# Antibody substitutions against a rhodanese domain-containing protein

The target, whose residues carry no prefix, is a rhodanese domain-containing protein from Bdellovibrionota: MWKVINAIIVRKKITAFKNMNAIIIDVRTKEEFQTSSNPNSKNIPLDLIEANLKNFDPNKPIIVCCRSGHRSGIAAKIIRKHGFQKVLNGGPWQNTK

The starting antibody Fv, numbered sequentially along its heavy (H:) and light (L:) chains: VH: EVQLQQSGAELVKPGASVKLSCTASGFTLTKYITHWVKQRPEQGLEWIGRIVTYNGNTKYDPKFQGKATITADTSSNTAYLQLSSLTSEDTAVYYCARGATPRYWGQGTTLTVSS VL: DIVLTQSQKFMSTSVGDRVSVTCKASQNIYFDLAWYQQKPGQSPKALIYSATNRHSGVPDRFTGSGSGTDFTLTISNVQSEDLAEYFCQQDLTDPYTFGGGTKLEIK

Structure prediction before any mutation:
């Protein structure tokens, strides 16, 4: 019950971010991404996320995702520390479809 | 190899200003957050502030507002910490560190403020 | 400011032992805690980020645990080179703050 409610809440937030034309970043490894991923997402593995942030508009909404939400939680924190205004941890990448 | 090379030890008089440097090698400074941290034996480690070099965004601990100024020069791949109106309380080792939760640390610069 | 308290300032142990260094936060900081090792005369070395994640190159005998307000760095099979001071640090909110440190002595 609680896990189902949390998934619904996260998907509502994802929909709101998508309506604002958010960029979807999948922070899984290249190999994980190539195996199965949201085709509308961009793959930037977690260890490369900070090095790539200067190329993004800090006002553009960003959704980050991974396998379970753990890596994307770390990524979301890094992105927010760089001054990005709207950042959502979308959890598992399947939530972003 | 990721390295942060800090400027050498400084001996300065009270009331003066000093500018400490931190030069990045093995990475481009503009891609990462650079932090400055003060260390004194009895007060431990104190976060001074940080800079996001590609947009110049800085944040400081309120205790260092007006004391510290953090800047960067992207052409020289170097971050700076300027300390003004020096007192004996500014005697410390100063570190620069890279990353959002800083991981890589410079070797430290010893600042001694003495009359 | 978030205060981090390391209640043990000094700890003494022997090679092969298991020790735990504790850190208590003045408010919920979730998982936003890092651990650093500082050997005499050296700069801090990052060990753990986000409470439980080891940085690459850190020996697996170093383990971070806890969340919320109570955190632990555990060193299993202590080695002589683990002689150092250990600091926790929170990065939930500005200003980032550090614990007072725990000096580990090896007999």
């Amino acid at each position: 019950m609680w896990k189902v409610i949390n998934a619904i809440i996260v998907r509502k937030k994802i929909t709101a971010f998508k309506n604002m034309n958010a960029i979807i970043i999948d922070v899984r490894t290249k190999e994980e991404f190539q195996t199965s991923s949201n085709p509308n997402s961009k793959n930037i593995p977690l260890d490369l996320i900070e090095a790539n942030l200067k190329n993004f508009d800090p006002n553009k909404p960003i959704i980050v995702c991974c396998r379970s939400g753990h890596r994307s939680g770390i990524a979301a924190k890094i992105i927010r520390k760089h001054g990005f205004q709207k950042v959502l941890n979308g959890g598992p990448w399947q939530n972003t479809k | 190899e990721v390295q942060l090379q800090q400027s050498g030890a400084e001996l300065v008089k009270p009331g003066a200003s000093v500018k400490l440097s931190c030069t990045a090698s093995g990475f481009t400074l503009t891609k990462y957050i650079t932090h400055w941290v003060k260390q004194r034996p009895e007060q431990g480690l104190e976060w001074i502030g940080r800079i996001v070099t590609y947009n110049g965004n800085t944040k400081y601990d309120p205790k260092f507002q007006g004391k510290a100024t953090i800047t960067a020069d992207t052409s020289s791949n170097t971050a700076y910490l300027q300390l003004s109106s020096l007192t004996s309380e500014d005697t410390a080792v100063y570190y620069c560190a890279r990353g959002a939760t800083p991981r890589y640390w410079g070797q430290g610069t010893t600042l001694t403020v003495s009359s | 400011d978030i205060v981090l308290t390391q209640s043990q300032k000094f700890m003494s142990t022997s090679v092969g032992d298991r020790v735990s260094v504790t850190c208590k936060a003045s408010q919920n900081i979730y998982f936003d805690l890092a651990w650093y090792q500082q050997k005499p005369g050296q700069s801090p070395k990052a060990l753990i980020y986000s409470a439980t994640n080891r940085h690459s190159g850190v020996p697996d005998r170093f383990t971070g645990s806890g969340s919320g307000t109570d955190f632990t760095l555990t060193i299993s099979n202590v080695q002589s080179e683990d002689l150092a001071e250990y600091f926790c640090q929170q990065d939930l909110t500005d200003p980032y703050t550090f614990g007072g440190g725990t000096k580990l002595e090896i007999k």

All structures are predicted, and each effect comes from comparing computed interfaces rather than from measurement.

## H:Y54H

H:Tyr54, in CDR-H2, lies against Lys54 and hydrogen-bonds to His82. With histidine there, computed binding goes down sharply. The complex cannot be placed reliably, perhaps because the shorter side chain cannot span both target residues.

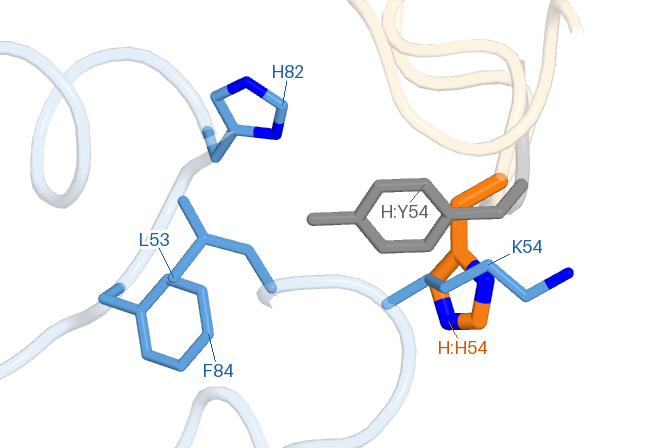
H:Y54H is laid onto the earlier pose near Lys54 and His82, with the old side chain gray, the new one orange and target residues blue. Only one of the repeated predictions is pictured each time, with dashes for its possible hydrogen bonds; the discussion ignores those that don't recur across predictions.

## H:Y54F

Phenylalanine keeps the ring of H:Tyr54 but removes the hydroxyl that can bond to His82. The substitution is predicted to be very harmful. The binding geometry is again uncertain, suggesting that a ring alone is a poor replacement.

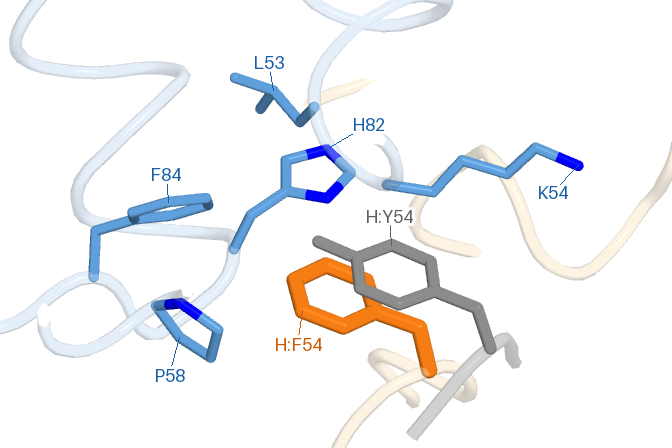
H:Y54F is shown with Leu53, Lys54 and His82.

## H:Y32W, H:I33V, H:A100K and L:N53R

H:Tyr32 rests on Glu50 and Ala51, and H:Ile33 on Lys81 and His82. H:Ala100 touches Ile78 and makes backbone hydrogen bonds to Glu50 and Lys81, while L:Asn53 bonds to His70. Replacing all four sends computed binding far down, leaving no dependable pose. Added bulk and positive charge near target lysines are plausible causes, but no substitution can be singled out.

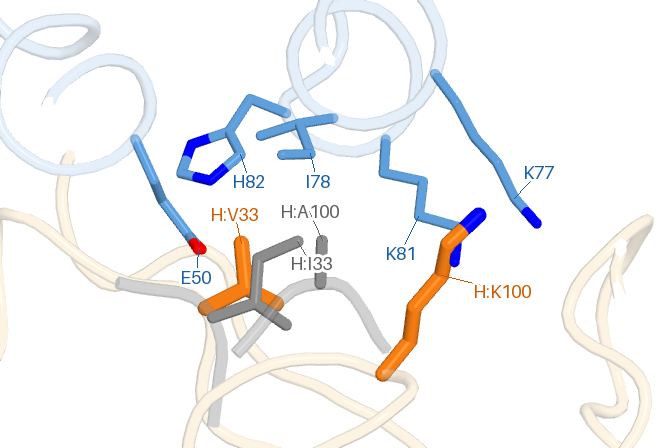
H:A100K and H:I33V are laid onto the earlier pose among Glu50, Ile78, Lys81 and His82.

## L:Y49T

The framework residue L:Tyr49 contacts Ile74. Threonine is predicted to be harmless, with no real gain, so the baseline stands. It only grazes Lys77, and the bonds from L:Asn53 to His70 and H:Ala100 to Lys81 disappear. L:Asn53 now meets Ile74, which may compensate for the missing ring.

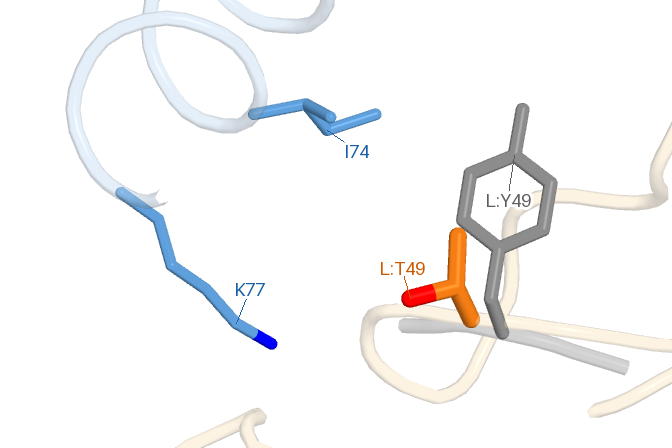
L:Y49T is shown with Ile74 and Lys77.

## L:Y30E

L:Tyr30, in CDR-L1, has no lasting contact with the target. With glutamate, computed binding goes up substantially, and this candidate becomes the baseline. L:Glu30 forms a salt bridge with Lys77, which already pairs with L:Asp32. Better charge matching probably explains the gain, which comes despite losing the H:Ala100 backbone bond to Lys81.

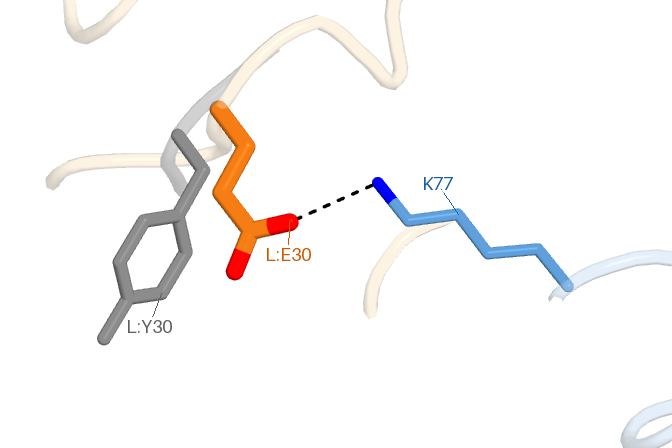
L:Y30E is shown with Lys77.

## H:K31S

H:Lys31, in CDR-H1, leans on Ala51. Serine leaves computed binding about level and is not kept. It retains that contact and adds a hydrogen bond to Lys54, perhaps too exposed to water to count for much.

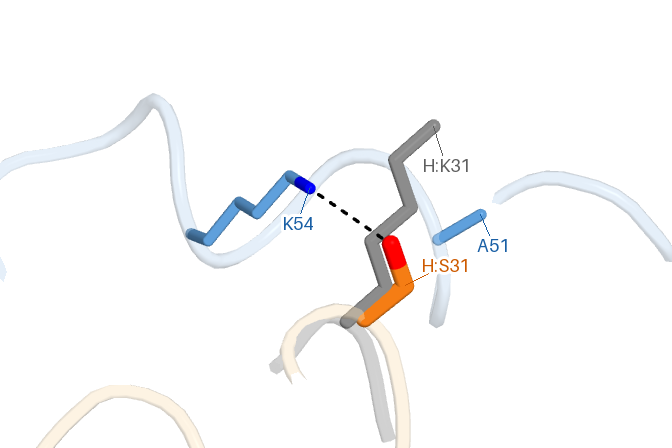
H:K31S is shown with Ala51 and Lys54.

## H:K31Y, H:G99H, L:S50M and L:D91W

H:Lys31 touches Ala51, H:Gly99 brushes Glu50 and L:Ser50 meets Ile74. L:Asp91 holds Lys81 through packing, a backbone hydrogen bond and a salt bridge. Together, the substitutions are predicted to be strongly harmful. No reliable arrangement emerges; crowding or the loss of the acid could be responsible.

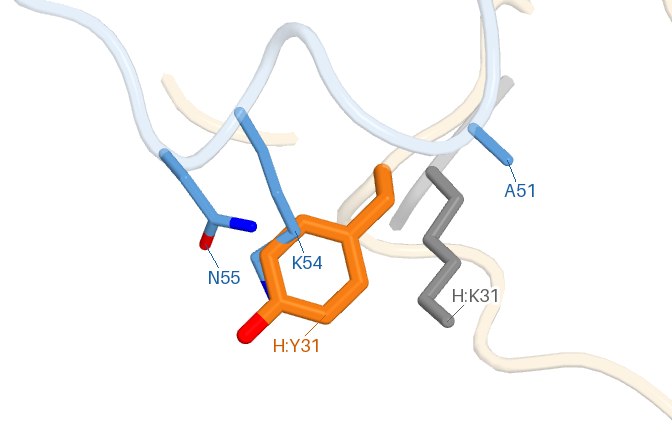
H:K31Y is laid onto the earlier pose near Ala51, Lys54 and Asn55.

## H:T30D

H:Thr30, in CDR-H1, hydrogen-bonds to Lys54. Aspartate is predicted to be helpful and joins L:Glu30 in the baseline. It sits against Lys54 and forms a salt bridge, likely a better match for the charged amine than a neutral hydroxyl. Nearby, H:Tyr54 gains contact with Leu53, and H:Asn55 bonds to the His82 backbone.

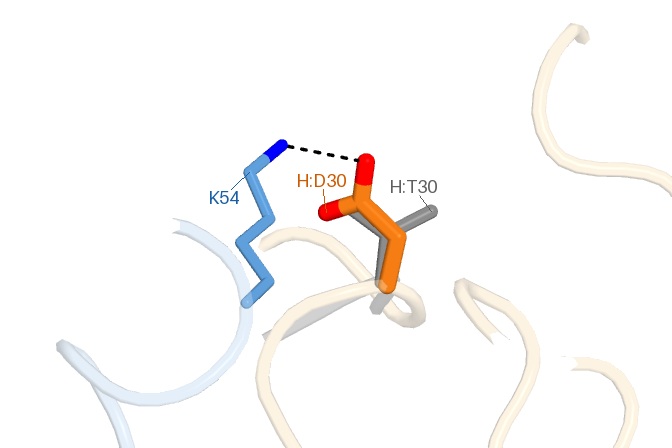
H:T30D is shown with Lys54.

## H:T28A

H:Thr28, in CDR-H1, does not consistently reach the target. Computed binding holds steady with alanine, and the baseline is unchanged. Alanine also stays clear of the target. The recently gained contacts of H:Tyr54 with Leu53 and H:Asn55 with His82 vanish, so they appear dispensable.

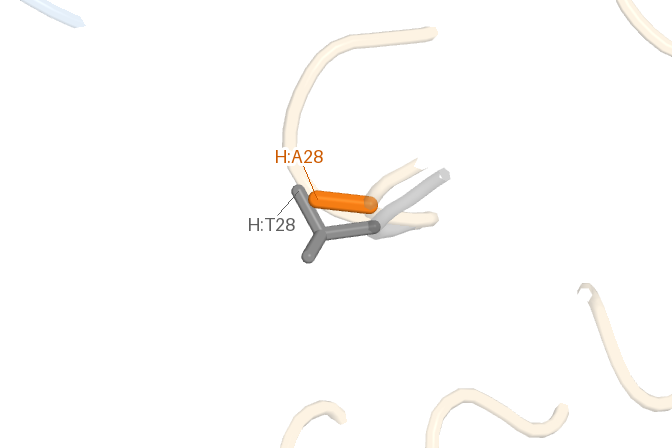
H:T28A is shown with no target residue close enough to draw.

## H:Y32E

The ring of H:Tyr32, in CDR-H1, covers Glu50 and Ala51. Glutamate here drives computed binding steeply down. It fails to engage the target, H:Lys31 leaves Ala51, and H:Ile33 loses its backbone bond to Glu50. New contacts from H:Asp30 to Ala51 and H:Arg50 to the Lys81 backbone do not compensate. Losing the ring and putting an acid beside Glu50 probably both contribute.

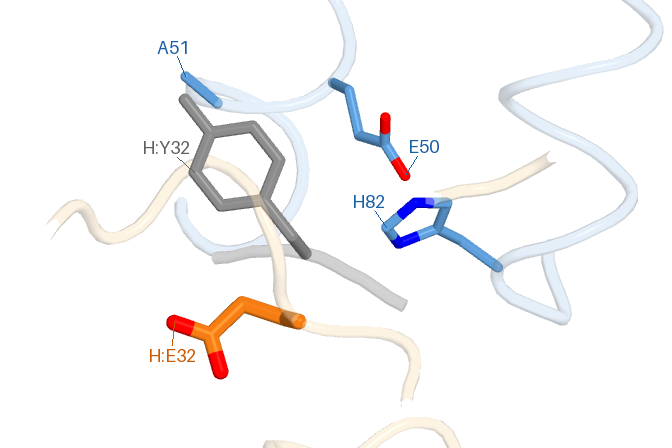
H:Y32E is shown with Glu50, Ala51 and His82.

## H:Y32Q, H:N57S, L:D91E and L:Y96F

Besides H:Tyr32 on Glu50 and Ala51, this candidate replaces L:Asp91, the salt-bridge partner of Lys81. H:Asn57 only skims His82 and Gly83, as L:Tyr96 does Lys81. The set is predicted to be very harmful, and the pose is unresolved. Removing the H:Tyr32 ring is a suspect, though the other substitutions cannot be cleared.

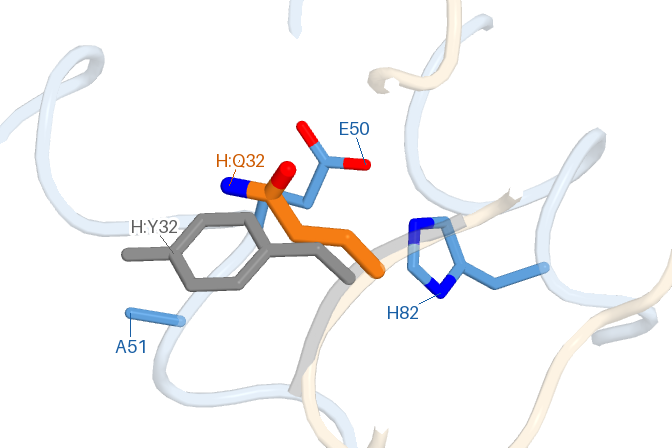
H:Y32Q is shown with Glu50, Ala51 and His82.

## H:I33L, H:R50N, H:Y54F and L:Y96G

H:Ile33 contacts Lys81 and His82, with a backbone bond to Glu50. H:Tyr54 meets Leu53, Lys54 and His82, while H:Arg50 and L:Tyr96 lightly touch Lys81. Computed binding goes down for this combination. H:Leu33 keeps the same partners, and H:Phe54 keeps its packing but lacks the His82 bond. H:Asn50 and L:Gly96 lose touch with the target, and the L:Glu30 bridge to Lys77 breaks. Any of these differences may contribute.

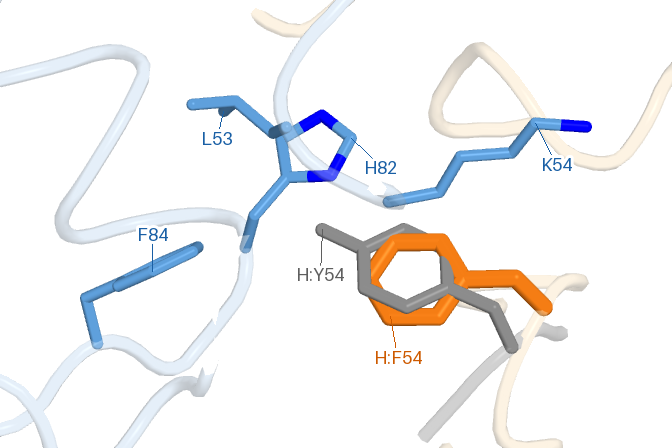
H:Y54F is shown with Leu53, Lys54 and His82.

## H:D30Y, H:N55P, L:D32R and L:Y96T

H:Asp30 and L:Asp32 pair with Lys54 and Lys77, respectively. H:Asn55 bonds to the His82 backbone, and L:Tyr96 grazes Lys81. With all four replaced, computed binding falls a long way and the antibody has no well-defined placement. Stripping acids from both lysines, and facing Lys77 with arginine, is a plausible but untested explanation.

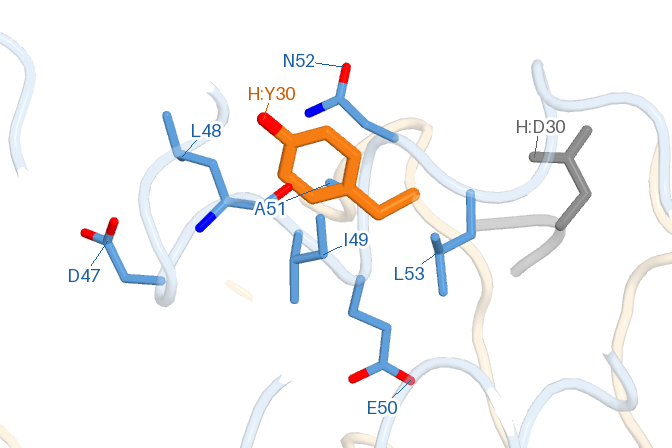
H:D30Y is laid onto the earlier pose near Glu50, Ala51, Asn52 and Leu53.

## H:Y54R

H:Tyr54 lies along Leu53 and Lys54 while bonding to His82. Arginine is predicted to be harmful. It still touches Lys54 and bonds to the His82 backbone, but misses Leu53. H:Asn55 loses its His82 bond, and L:Asp91 its packing against Lys81. A flexible cation beside Lys54 probably fits less well than a neutral ring with a hydroxyl.

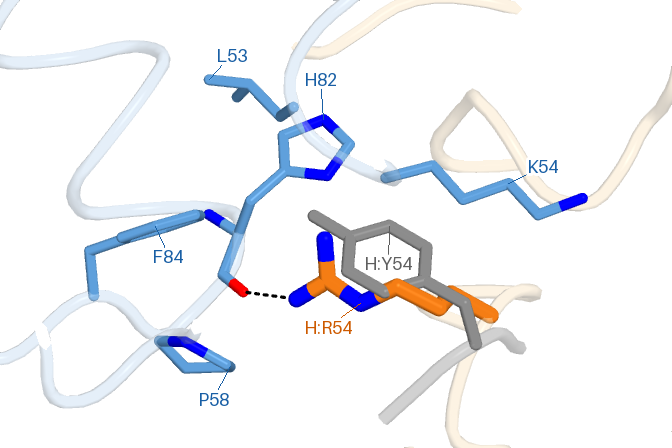
H:Y54R is shown with Leu53, Lys54 and His82.

## H:I33L

H:Ile33, in CDR-H1, nestles against Lys81 and His82 and bonds to Glu50 through its backbone. Leucine on its own brings computed binding down. Its partners are unchanged, H:Arg50 gains a bond to the Lys81 backbone, and the seemingly dispensable Leu53 and H:Asn55 contacts go. These contacts do not explain the loss; isoleucine's branching may simply fit better.

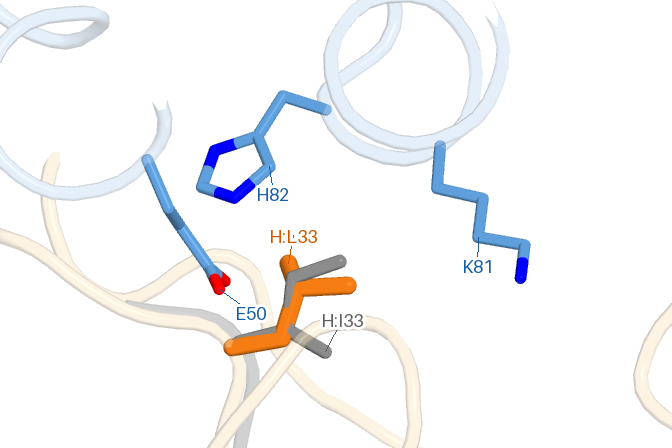
H:I33L is shown with Glu50, Lys81 and His82.

## H:K31Y

Tyrosine, now tried alone, replaces H:Lys31 at its contact with Ala51. The predicted harm is large. The ring touches both Ala51 and Lys54, while H:Tyr54 leaves Leu53 and H:Asn55 releases His82. Those same losses were harmless with H:T28A, so the cause is unclear, though a rigid ring may be awkward here.

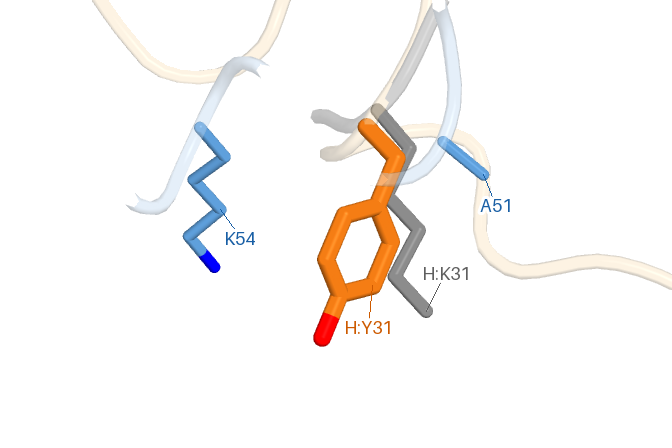
H:K31Y is shown with Ala51 and Lys54.

## H:R50Q

H:Arg50, in CDR-H2, makes only glancing contact with Lys81. Glutamine makes little difference to computed binding and is not carried forward. Its contact is just as light, H:Ala100 regains its backbone bond to Lys81, and H:Tyr54 leaves Leu53. The charge at this position seems unimportant.

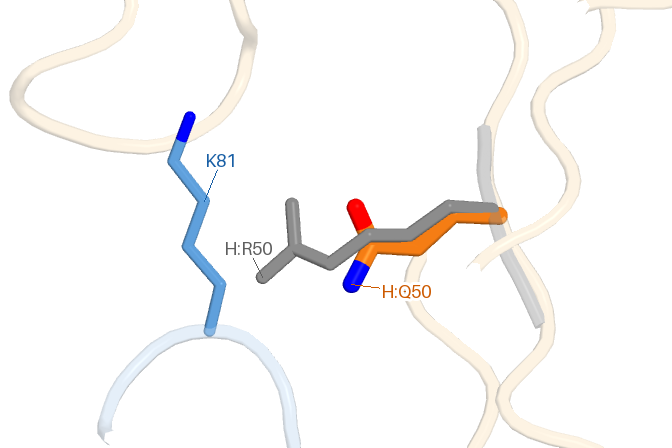
H:R50Q is shown with Lys81.

## H:L29I, H:K31R, H:V52I and H:T101L

H:Leu29 has no regular target partner, H:Lys31 touches Ala51, H:Val52 meets His82, and H:Thr101 in CDR-H3 brushes Lys81. Computed binding goes up, and all four substitutions enter the baseline.

H:Ile29 stays off the target, H:Arg31 adds a hydrogen bond to the Ala51 backbone, and H:Ile52 keeps the His82 contact. H:Leu101 settles against Lys77 and Ile78. L:Asp91 gains a salt bridge to Lys77 as L:Glu30 loses its own, and the Leu53 and H:Asn55 contacts lapse. The added hydrophobic packing and hydrogen bond may both help, but their shares cannot be separated.

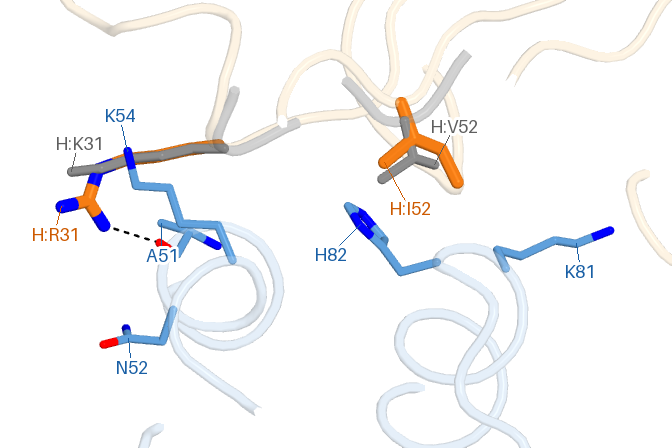
H:K31R and H:V52I are shown with Ala51, Lys54, Lys81 and His82.

## The resulting design

The best design carries L:Y30E, H:T30D, H:L29I, H:K31R, H:V52I and H:T101L: VH: EVQLQQSGAELVKPGASVKLSCTASGFTIDRYITHWVKQRPEQGLEWIGRIITYNGNTKYDPKFQGKATITADTSSNTAYLQLSSLTSEDTAVYYCARGALPRYWGQGTTLTVSS VL: DIVLTQSQKFMSTSVGDRVSVTCKASQNIEFDLAWYQQKPGQSPKALIYSATNRHSGVPDRFTGSGSGTDFTLTISNVQSEDLAEYFCQQDLTDPYTFGGGTKLEIK

Its computed binding is far above that of the starting antibody, and its interface is predicted with confidence.

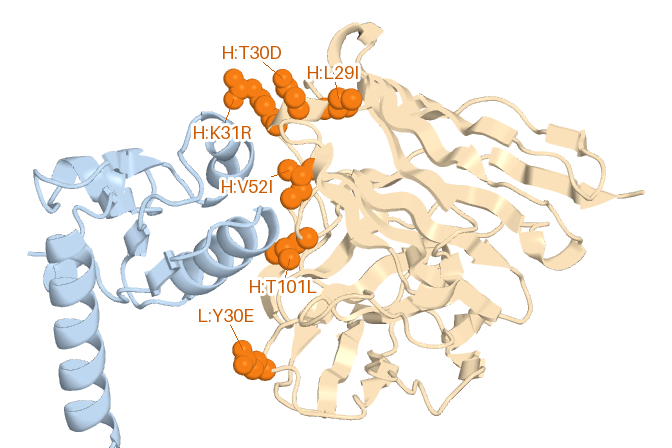
The whole final complex is shown with the target pale blue, the binder pale orange and the side chains that differ from the start as orange spheres.

## What the predictions favor

The site is largely helical, and the predictions favor acids facing its lysines. H:Asp30 pairs with Lys54, L:Asp32 and L:Asp91 with Lys77, and L:Asp94 with Lys81. Glutamate at L:30 gives the largest predicted gain from a single substitution, although its salt bridge is absent from the final model.

Around these charges, shape appears to matter. The models favor tyrosine at H:32 over Glu50 and Ala51, isoleucine at H:33 against Lys81 and His82, and tyrosine at H:54 to touch Lys54 and bond to His82. The backbones of H:Ile33 and H:Ala100 hold Glu50. H:Arg31, H:Ile52 and H:Leu101 suit Ala51, His82 and the Lys77–Ile78 surface, respectively, but are supported only as a group with H:Ile29. H:28, H:50 and L:49 each tolerate a smaller polar or neutral residue.

The predictions argue against glutamate at H:32, tyrosine at H:31, leucine at H:33, and histidine, phenylalanine or arginine at H:54. Combinations that replace L:Asp32 or L:Asp91 also fare badly, so the safer course is to keep those acids along with the heavy-chain tyrosines at H:32 and H:54.